User: Which surface of the target, a carrier domain-containing protein, does this 63-residue minibinder cover?

Target: MATLAPPAPIVKSFPMKKVLDALTHELLGVAQSEALVRGITLPTAPADAVKAAVPMDSLTVVDALCVLDAIVGFQLKESIVQMGGYNSVEAALQNMIPKIEKAWLRKQGAKK

Starting binder: PSREQREEFFKIYNALKESIKKGDRDRSRVVFNLIMALFGKVDDEEIKEKVEEVIRDYKEFIN

The two are predicted to dock like this:
């Protein structure tokens, strides 16, 4: 009777592409809504739209964060959102993505 | 806190009160957590009083 060997550990990698794509999509939706309210016309090309100056406060941005929970596999902390919010989708991505990855890495290794 | 930070706090505070009034549990959780993350330790007497109020209101709401 052979003894079962323990399974090898499963190494997961941060799902950067899925997180970036989903967060960009949600933030562009937020930016479109904010631009409409403010009478701003956003560029139609996403690459230009992410750079557009559209103020988004923390309350509106936090909704975009919550969509990511299913992708990362746990509830992201709202502290990822910067006090005062952001002035463009690009600024939000540059600020939030590193924090999300850090939170994910801590979750994977935090058996403390 | 700056004038802008106080304005942000009261916007979020009012959003929490509204979501609790509507019975929206998911929204209330998100907005409550945002208040605590951004303003839970702010050294402003009025904001501290409002934070204590929302802690009590939220705890009652989810029980």
């Amino acid at each position: 009777m052979a003894t079962l060997a323990p399974p090898a550990p499963i190494v997961k990698s941060f799902p950067m592409k899925k997180v970036l794509d989903a967060l960009t999509h949600e933030l562009l939706g937020v930016a479109q809504s904010e631009a409409l309210v403010r009478g701003i016309t956003l560029p139609t090309a996403p690459a230009d739209a992410v750079k557009a100056a559209v103020p988004m406060d923390s309350l509106t941005v936090v909704d975009a964060l919550c969509v990511l929970d299913a992708i990362v596999g746990f509830q992201l902390k709202e502290s990822i959102v910067q006090m005062g919010g952001y002035n463009s989708v690009e600024a939000a991505l540059q600020n939030m993505i590193p924090k999300i990855e850090k939170a994910w890495l801590r979750k994977q290794g935090a058996k403390k | 806190p700056s004038r802008e930070q106080r304005e942000e706090f009261f916007k979020i505070y009012n959003a929490l009160k509204e979501s609790i009034k509507k019975g929206d549990r998911d929204r209330s959780r998100v907005v409550f957590n945002l208040i605590m993350a951004l303003f839970g330790k702010v050294d402003d007497e009025e904001i501290k009083e409002k934070v204590e109020e929302v802690i009590r209101d939220y705890k009652e709401f989810i029980n």

Expert: It covers a largely helical patch where the target's hydrophobic Leu59, Val62 and Cys66 lie among Ser58, Ser79 and the acidic Asp57, Asp63 and Glu78, along with a loop from Val81 to Gly84. The binder's first two helices make the contacts, many of them with target Leu59 and Met83. Every structure and outcome here is computed, from a model's assessment of the predicted interface, and none is measured. Each trial is compared with the parent, the best design up to that point.

User: The first trial changes binder Leu34 to Ala and Leu38 to Ile, both in helix 2. Leu34 rests against target Ser58, Leu59, Val62 and Glu78, and Leu38 against Met83. Is the variant predicted to be a stronger binder than the parent, or a weaker one?

Expert: A far weaker one, with no reliable placement on the target. Alanine probably leaves a gap in the middle of the interface, though the branching of isoleucine could also contribute.

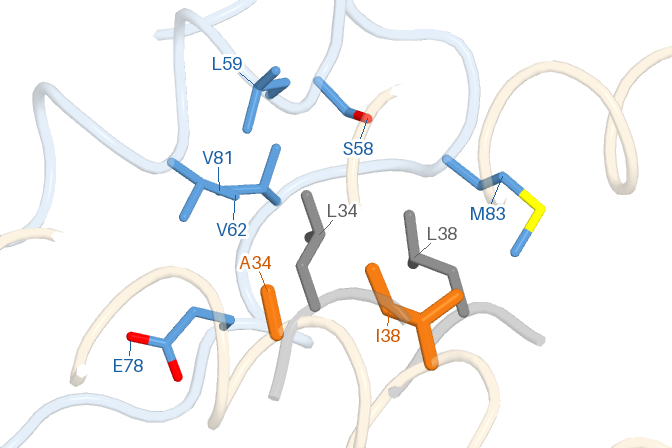
Leu34 to Ala and Leu38 to Ile, with old side chains gray, new ones orange, and target residues including Leu59, Val62 and Met83 blue. Each close-up shows one of several predicted models, with close polar atoms joined by dashes; the text follows the consensus of the predictions, so the two can differ.

User: In binder helix 1, Glu8 hydrogen-bonds to target Ser58 and the Gly84 backbone and touches Met83, while Lys11 forms a salt bridge with target Asp57 and touches Leu59. Should I prioritize Glu8 to Asp with Lys11 to Met?

Expert: No, deprioritize it; predicted binding falls sharply. No dependable pose emerges. Aspartate has less reach and methionine cannot form a salt bridge, so either could be responsible.

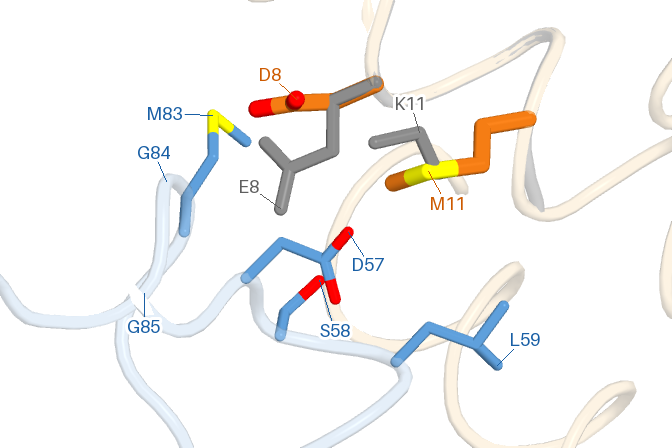
Glu8 to Asp and Lys11 to Met, laid onto the parent's pose near target Asp57, Ser58 and Met83.

User: Binder Arg27, in helix 2, forms a salt bridge with target Asp63. Does Arg27 to His, together with Leu34 to Tyr at the central packing site, impair binding?

Expert: Yes, modelled binding is severely impaired, and the complex becomes uncertain. Histidine is shorter and mostly uncharged, and tyrosine may be too bulky, but their effects cannot be separated.

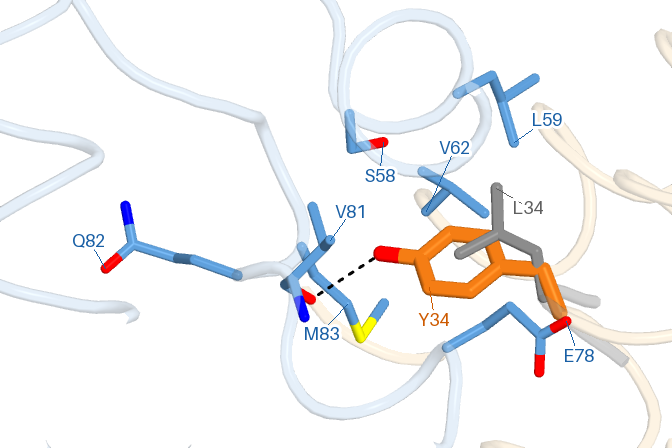
Leu34 to Tyr among target Ser58, Leu59, Val62 and Glu78.

User: Now Leu34 to Tyr comes with Lys11 to His, at the binder's contact with target Asp57 and Leu59. Rank this against the parent: which binds more strongly?

Expert: The parent is predicted to bind far more strongly. The variant has no convincing pose. Tyr34 is again a suspect, although each time it accompanies the replacement of a salt-bridging residue.

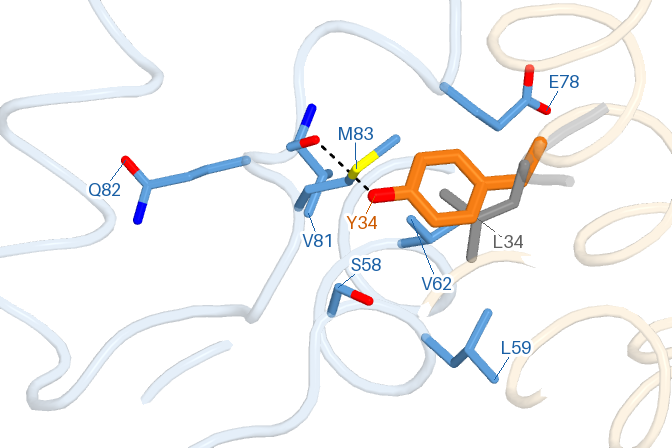
Leu34 to Tyr with target Leu59, Val62, Glu78 and Met83.

User: In binder helix 2, Arg29 grazes target Gln75, and Asn33 lies against target Glu78. Do Arg29 to Met and Asn33 to Gln make a stronger binder or a weaker one?

Expert: A weaker one in the prediction, though the drop is smaller than those before. Its position on the target is unresolved. Glutamine may fit less well against Glu78, or removing a positive charge near an acidic surface may be costly.

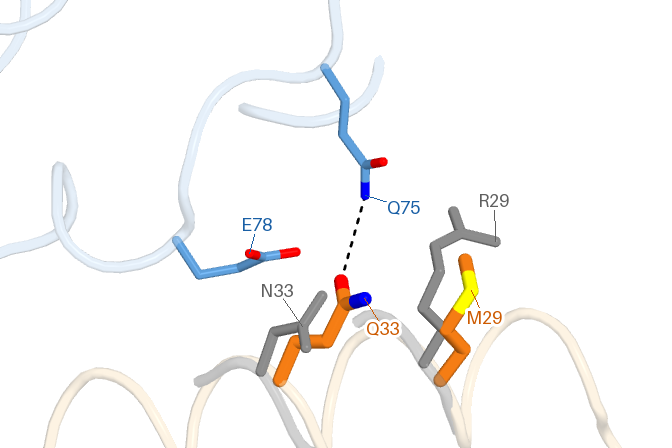
Arg29 to Met and Asn33 to Gln beside target Gln75 and Glu78.

User: On the same helix, Val30 touches target Val62 and Cys66, and Ala37 touches target Ser79. Should I prioritize Val30 to Arg with Ala37 to Ser?

Expert: There is no particular reason to; expected binding is about unchanged, and the parent stays. Arg30 loses Val62, keeps Cys66 and forms salt bridges with target Asp69 and Glu78, while Ser37 still meets Ser79. The new charge pairs may simply offset the lost packing.

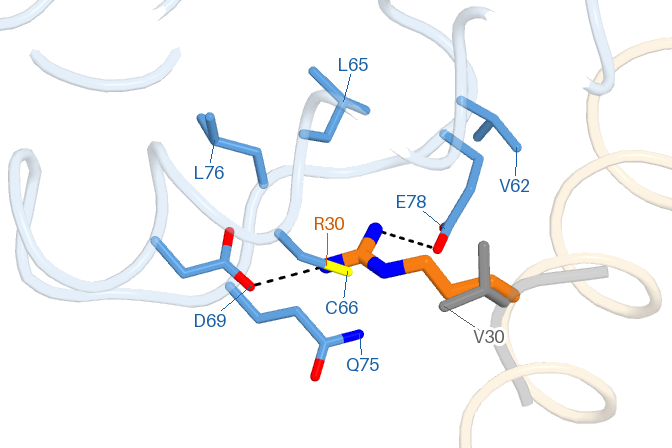
Val30 to Arg near target Val62, Cys66, Asp69 and Glu78.

User: Does binder Arg29 to Lys, at the glancing contact with target Gln75, impair binding?

Expert: No, predicted binding is left intact. Lysine keeps the charge and brushes Gln75 just as lightly, which probably explains the tie. The substitution is not carried forward.

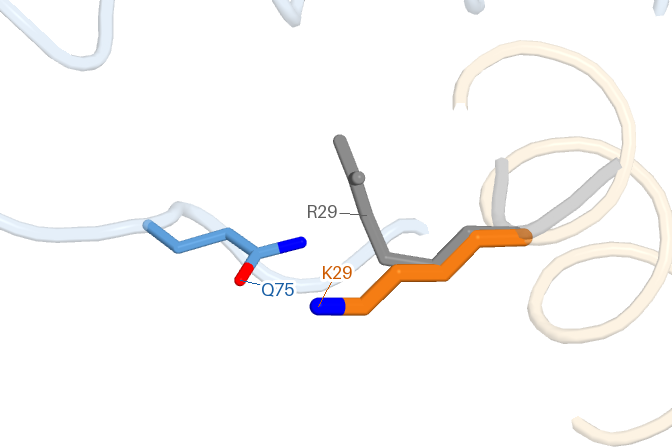
Arg29 to Lys beside target Gln75.

User: Binder Arg27 to Glu changes only the partner of target Asp63. Which binds more strongly, variant or parent?

Expert: The parent, by a wide computed margin. The variant cannot be placed with confidence. Reversing the charge likely turns attraction to Asp63 into repulsion.

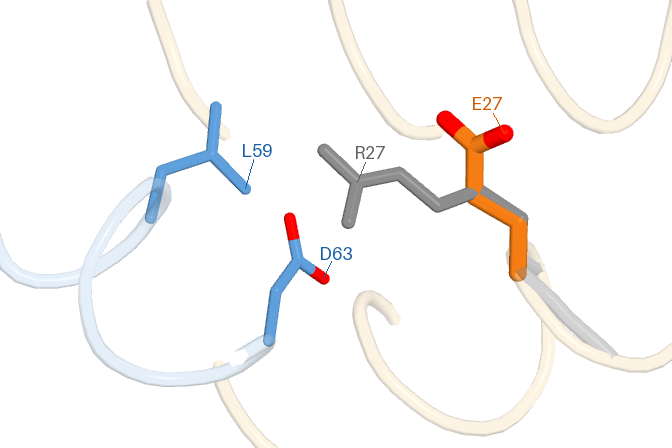
Arg27 to Glu, laid onto the parent's pose near target Leu59 and Asp63.

User: Binder Glu8 to Thr alters the residue that reaches target Ser58, Met83 and Gly84. Is that a stronger binder or a weaker one?

Expert: A much weaker one is predicted, with no settled binding arrangement. Short, branched threonine probably cannot span the distance that glutamate covers.

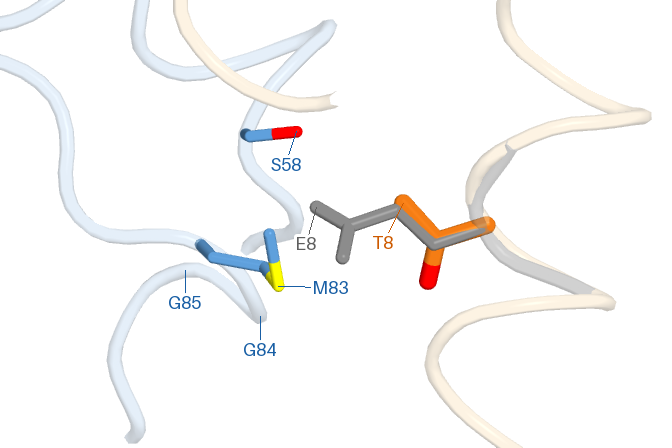
Glu8 to Thr, laid onto the parent's pose near target Ser58, Met83 and Gly84.

User: Binder Leu38 leans on target Met83. Should I prioritize Leu38 to Tyr?

Expert: Yes, prioritize it; predicted binding rises, and this becomes the parent. Tyr38 contacts target Ser58, Gln82 and Met83 and hydrogen-bonds to the backbone of Val81, Gln82 and Met83, although binder Leu34 loses touch with Leu59. The ring seems to extend the packing while its hydroxyl engages loop backbone groups, which a leucine side chain cannot do.

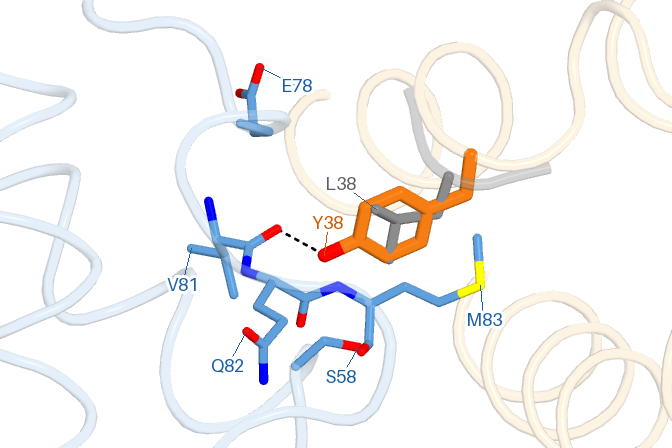
Leu38 to Tyr with target Ser58, Val81, Gln82 and Met83.

User: In this parent, binder Glu8 hydrogen-bonds to target Ser58. Does Glu8 to Asp alone impair binding?

Expert: Yes, binding is expected to be greatly impaired. Asp8 bonds to the target's Gly84 backbone instead of Ser58, and binder Arg29 gains a salt bridge with target Glu78. Since the charge is the same, the shorter side chain is the likely problem.

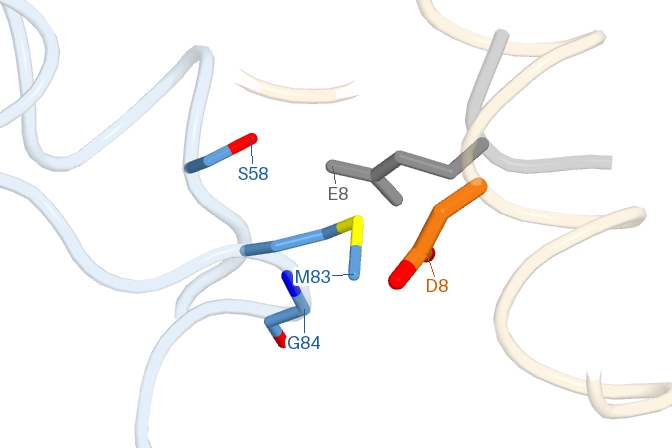
Glu8 to Asp near target Ser58, Met83 and Gly84.

User: Binder Glu8 to Ile replaces that same Ser58 partner, and Val31 to Ala changes a helix 2 contact with target Leu59. How does the pair rank against the parent?

Expert: The parent binds much more strongly in the model. Ile8 sits against target Met83 and Gly84. Ala31 hardly reaches Leu59 and binder Ala15 loses it, though binder Leu34 regains it and Arg27 bonds to its backbone. Looser packing around Leu59, the loss of a polar tip at position 8, or both could explain this.

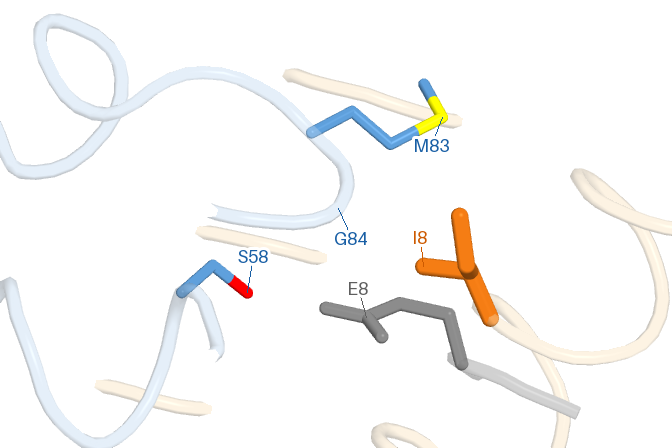
Glu8 to Ile near target Ser58, Met83 and Gly84.

User: What about binder Glu8 to Ser with Ala37 to Leu, at the contacts with target Ser58 and Ser79 respectively: stronger or weaker?

Expert: Far weaker, as predicted, and without a trustworthy pose. Serine may be too short, and leucine may crowd Ser79.

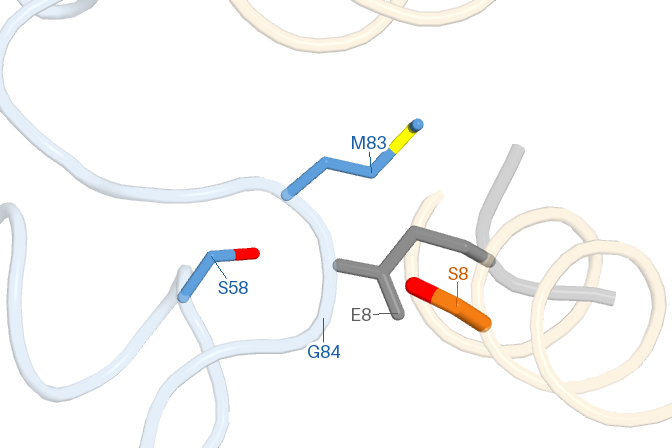
Glu8 to Ser near target Ser58, Met83 and Gly84.

User: Binder Tyr38 engages target Ser58 and the loop from Val81 to Met83. Should I prioritize Tyr38 to Val?

Expert: No, deprioritize it; computed binding drops steeply, and the binder's placement becomes unclear. Valine has neither the reach nor the hydroxyl, which fits the idea that these give tyrosine its advantage over leucine.

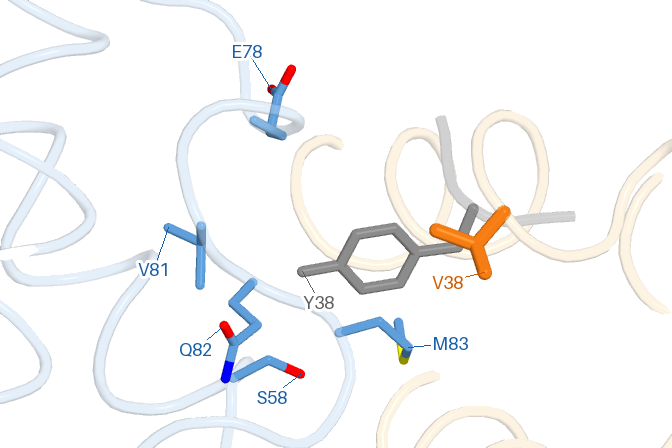
Tyr38 to Val with target Ser58, Val81, Gln82 and Met83.

User: In binder helix 2, Asp26 has no consistent target contact, and Val30 now touches target Val62. Do Asp26 to Lys and Val30 to Glu impair binding?

Expert: No, they improve predicted binding, and both join Tyr38 in the parent. Lys26 forms a salt bridge with target Asp63 and touches Cys66, whereas Glu30 sits near the like charge of Asp63. Binder Arg27 gains a bond to the Leu59 backbone and Leu34 regains Leu59, while binder Gln5 loses Met83. Lysine plausibly suits this acidic patch, but neither substitution is tested alone, and the contacts of Glu30 do not explain a gain.

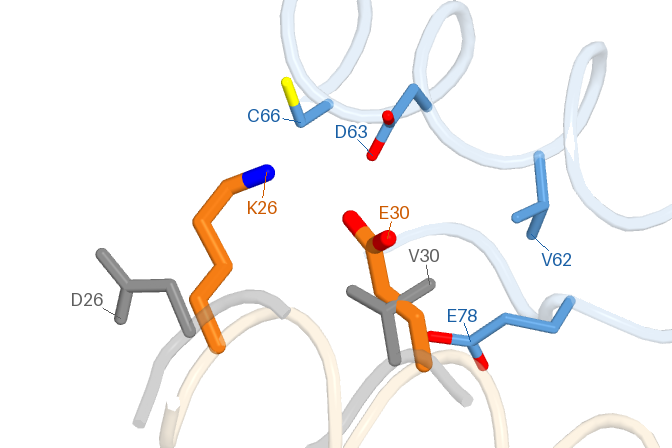
Asp26 to Lys and Val30 to Glu near target Val62, Asp63, Cys66 and Glu78.

User: Binder Glu8 still bonds to target Ser58, and Ala37 rests on target Ser79. Rank Glu8 to Gln with Ala37 to Gly against the parent.

Expert: The variant appears stronger in the prediction, so both substitutions are kept. Gln8 lies against target Met83 and Gly84 without the Ser58 bond, and Gly37 only skims Ser79. Binder Tyr38 picks up packing with Ser79 and Val81 but loses it with Gln82, Gln5 returns to Met83, and Leu34 leaves Ser58 and Leu59. Glutamine preserves glutamate's length, and glycine may let Tyr38 settle closer, but the credit cannot be divided.

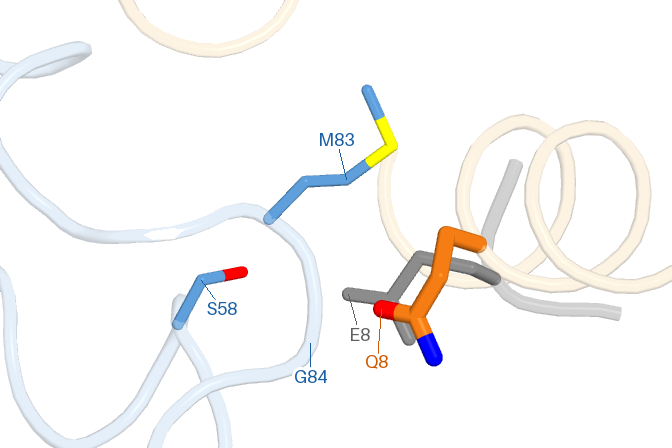
Glu8 to Gln near target Ser58, Met83 and Gly84.

User: Which design is best overall?

Expert: The one carrying Glu8 to Gln, Asp26 to Lys, Val30 to Glu, Ala37 to Gly and Leu38 to Tyr. It is predicted to bind far better than the starting design, with a confidently modelled interface.

Final binder: PSREQREQFFKIYNALKESIKKGDRKRSREVFNLIMGYFGKVDDEEIKEKVEEVIRDYKEFIN

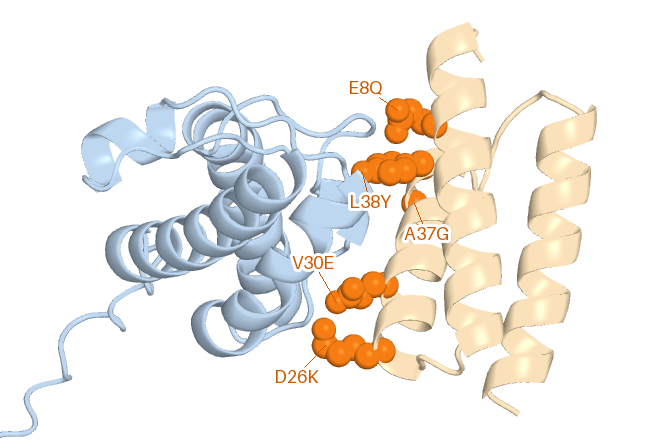
The whole final complex, with the target pale blue, the binder pale orange and side chains that differ from the start as orange spheres.

User: What does this target want from a binder?

Expert: The predictions favor hydrophobic packing framed by polar contacts. The clearest preference is tyrosine at binder position 38, bonding to the target loop's backbone and joining binder Gln5, Gln8 and Phe39 around target Met83. Binder Ile12, Ala15 and Val31 cover target Leu59, while binder Leu34 meets Val62 and Asn33 bonds to Glu78. Positive charges face the target's acids, Arg27 at Asp63 and Lys11 at Asp57. Position 8 appears to need a long polar side chain, with charge optional.

The predictions disfavor short side chains at position 8, an acid at 27 and valine at 38. Replacing Lys11, shrinking Val31, resizing Leu34 or putting leucine at 37 also looks risky, though that evidence comes from paired substitutions. There is more latitude at 29, which accepts lysine, and at 30, where either charge is tolerated in the pairs tried. Lys26 makes no steady contact in the final complex, so the case for it is less firm than for Arg27 and Tyr38.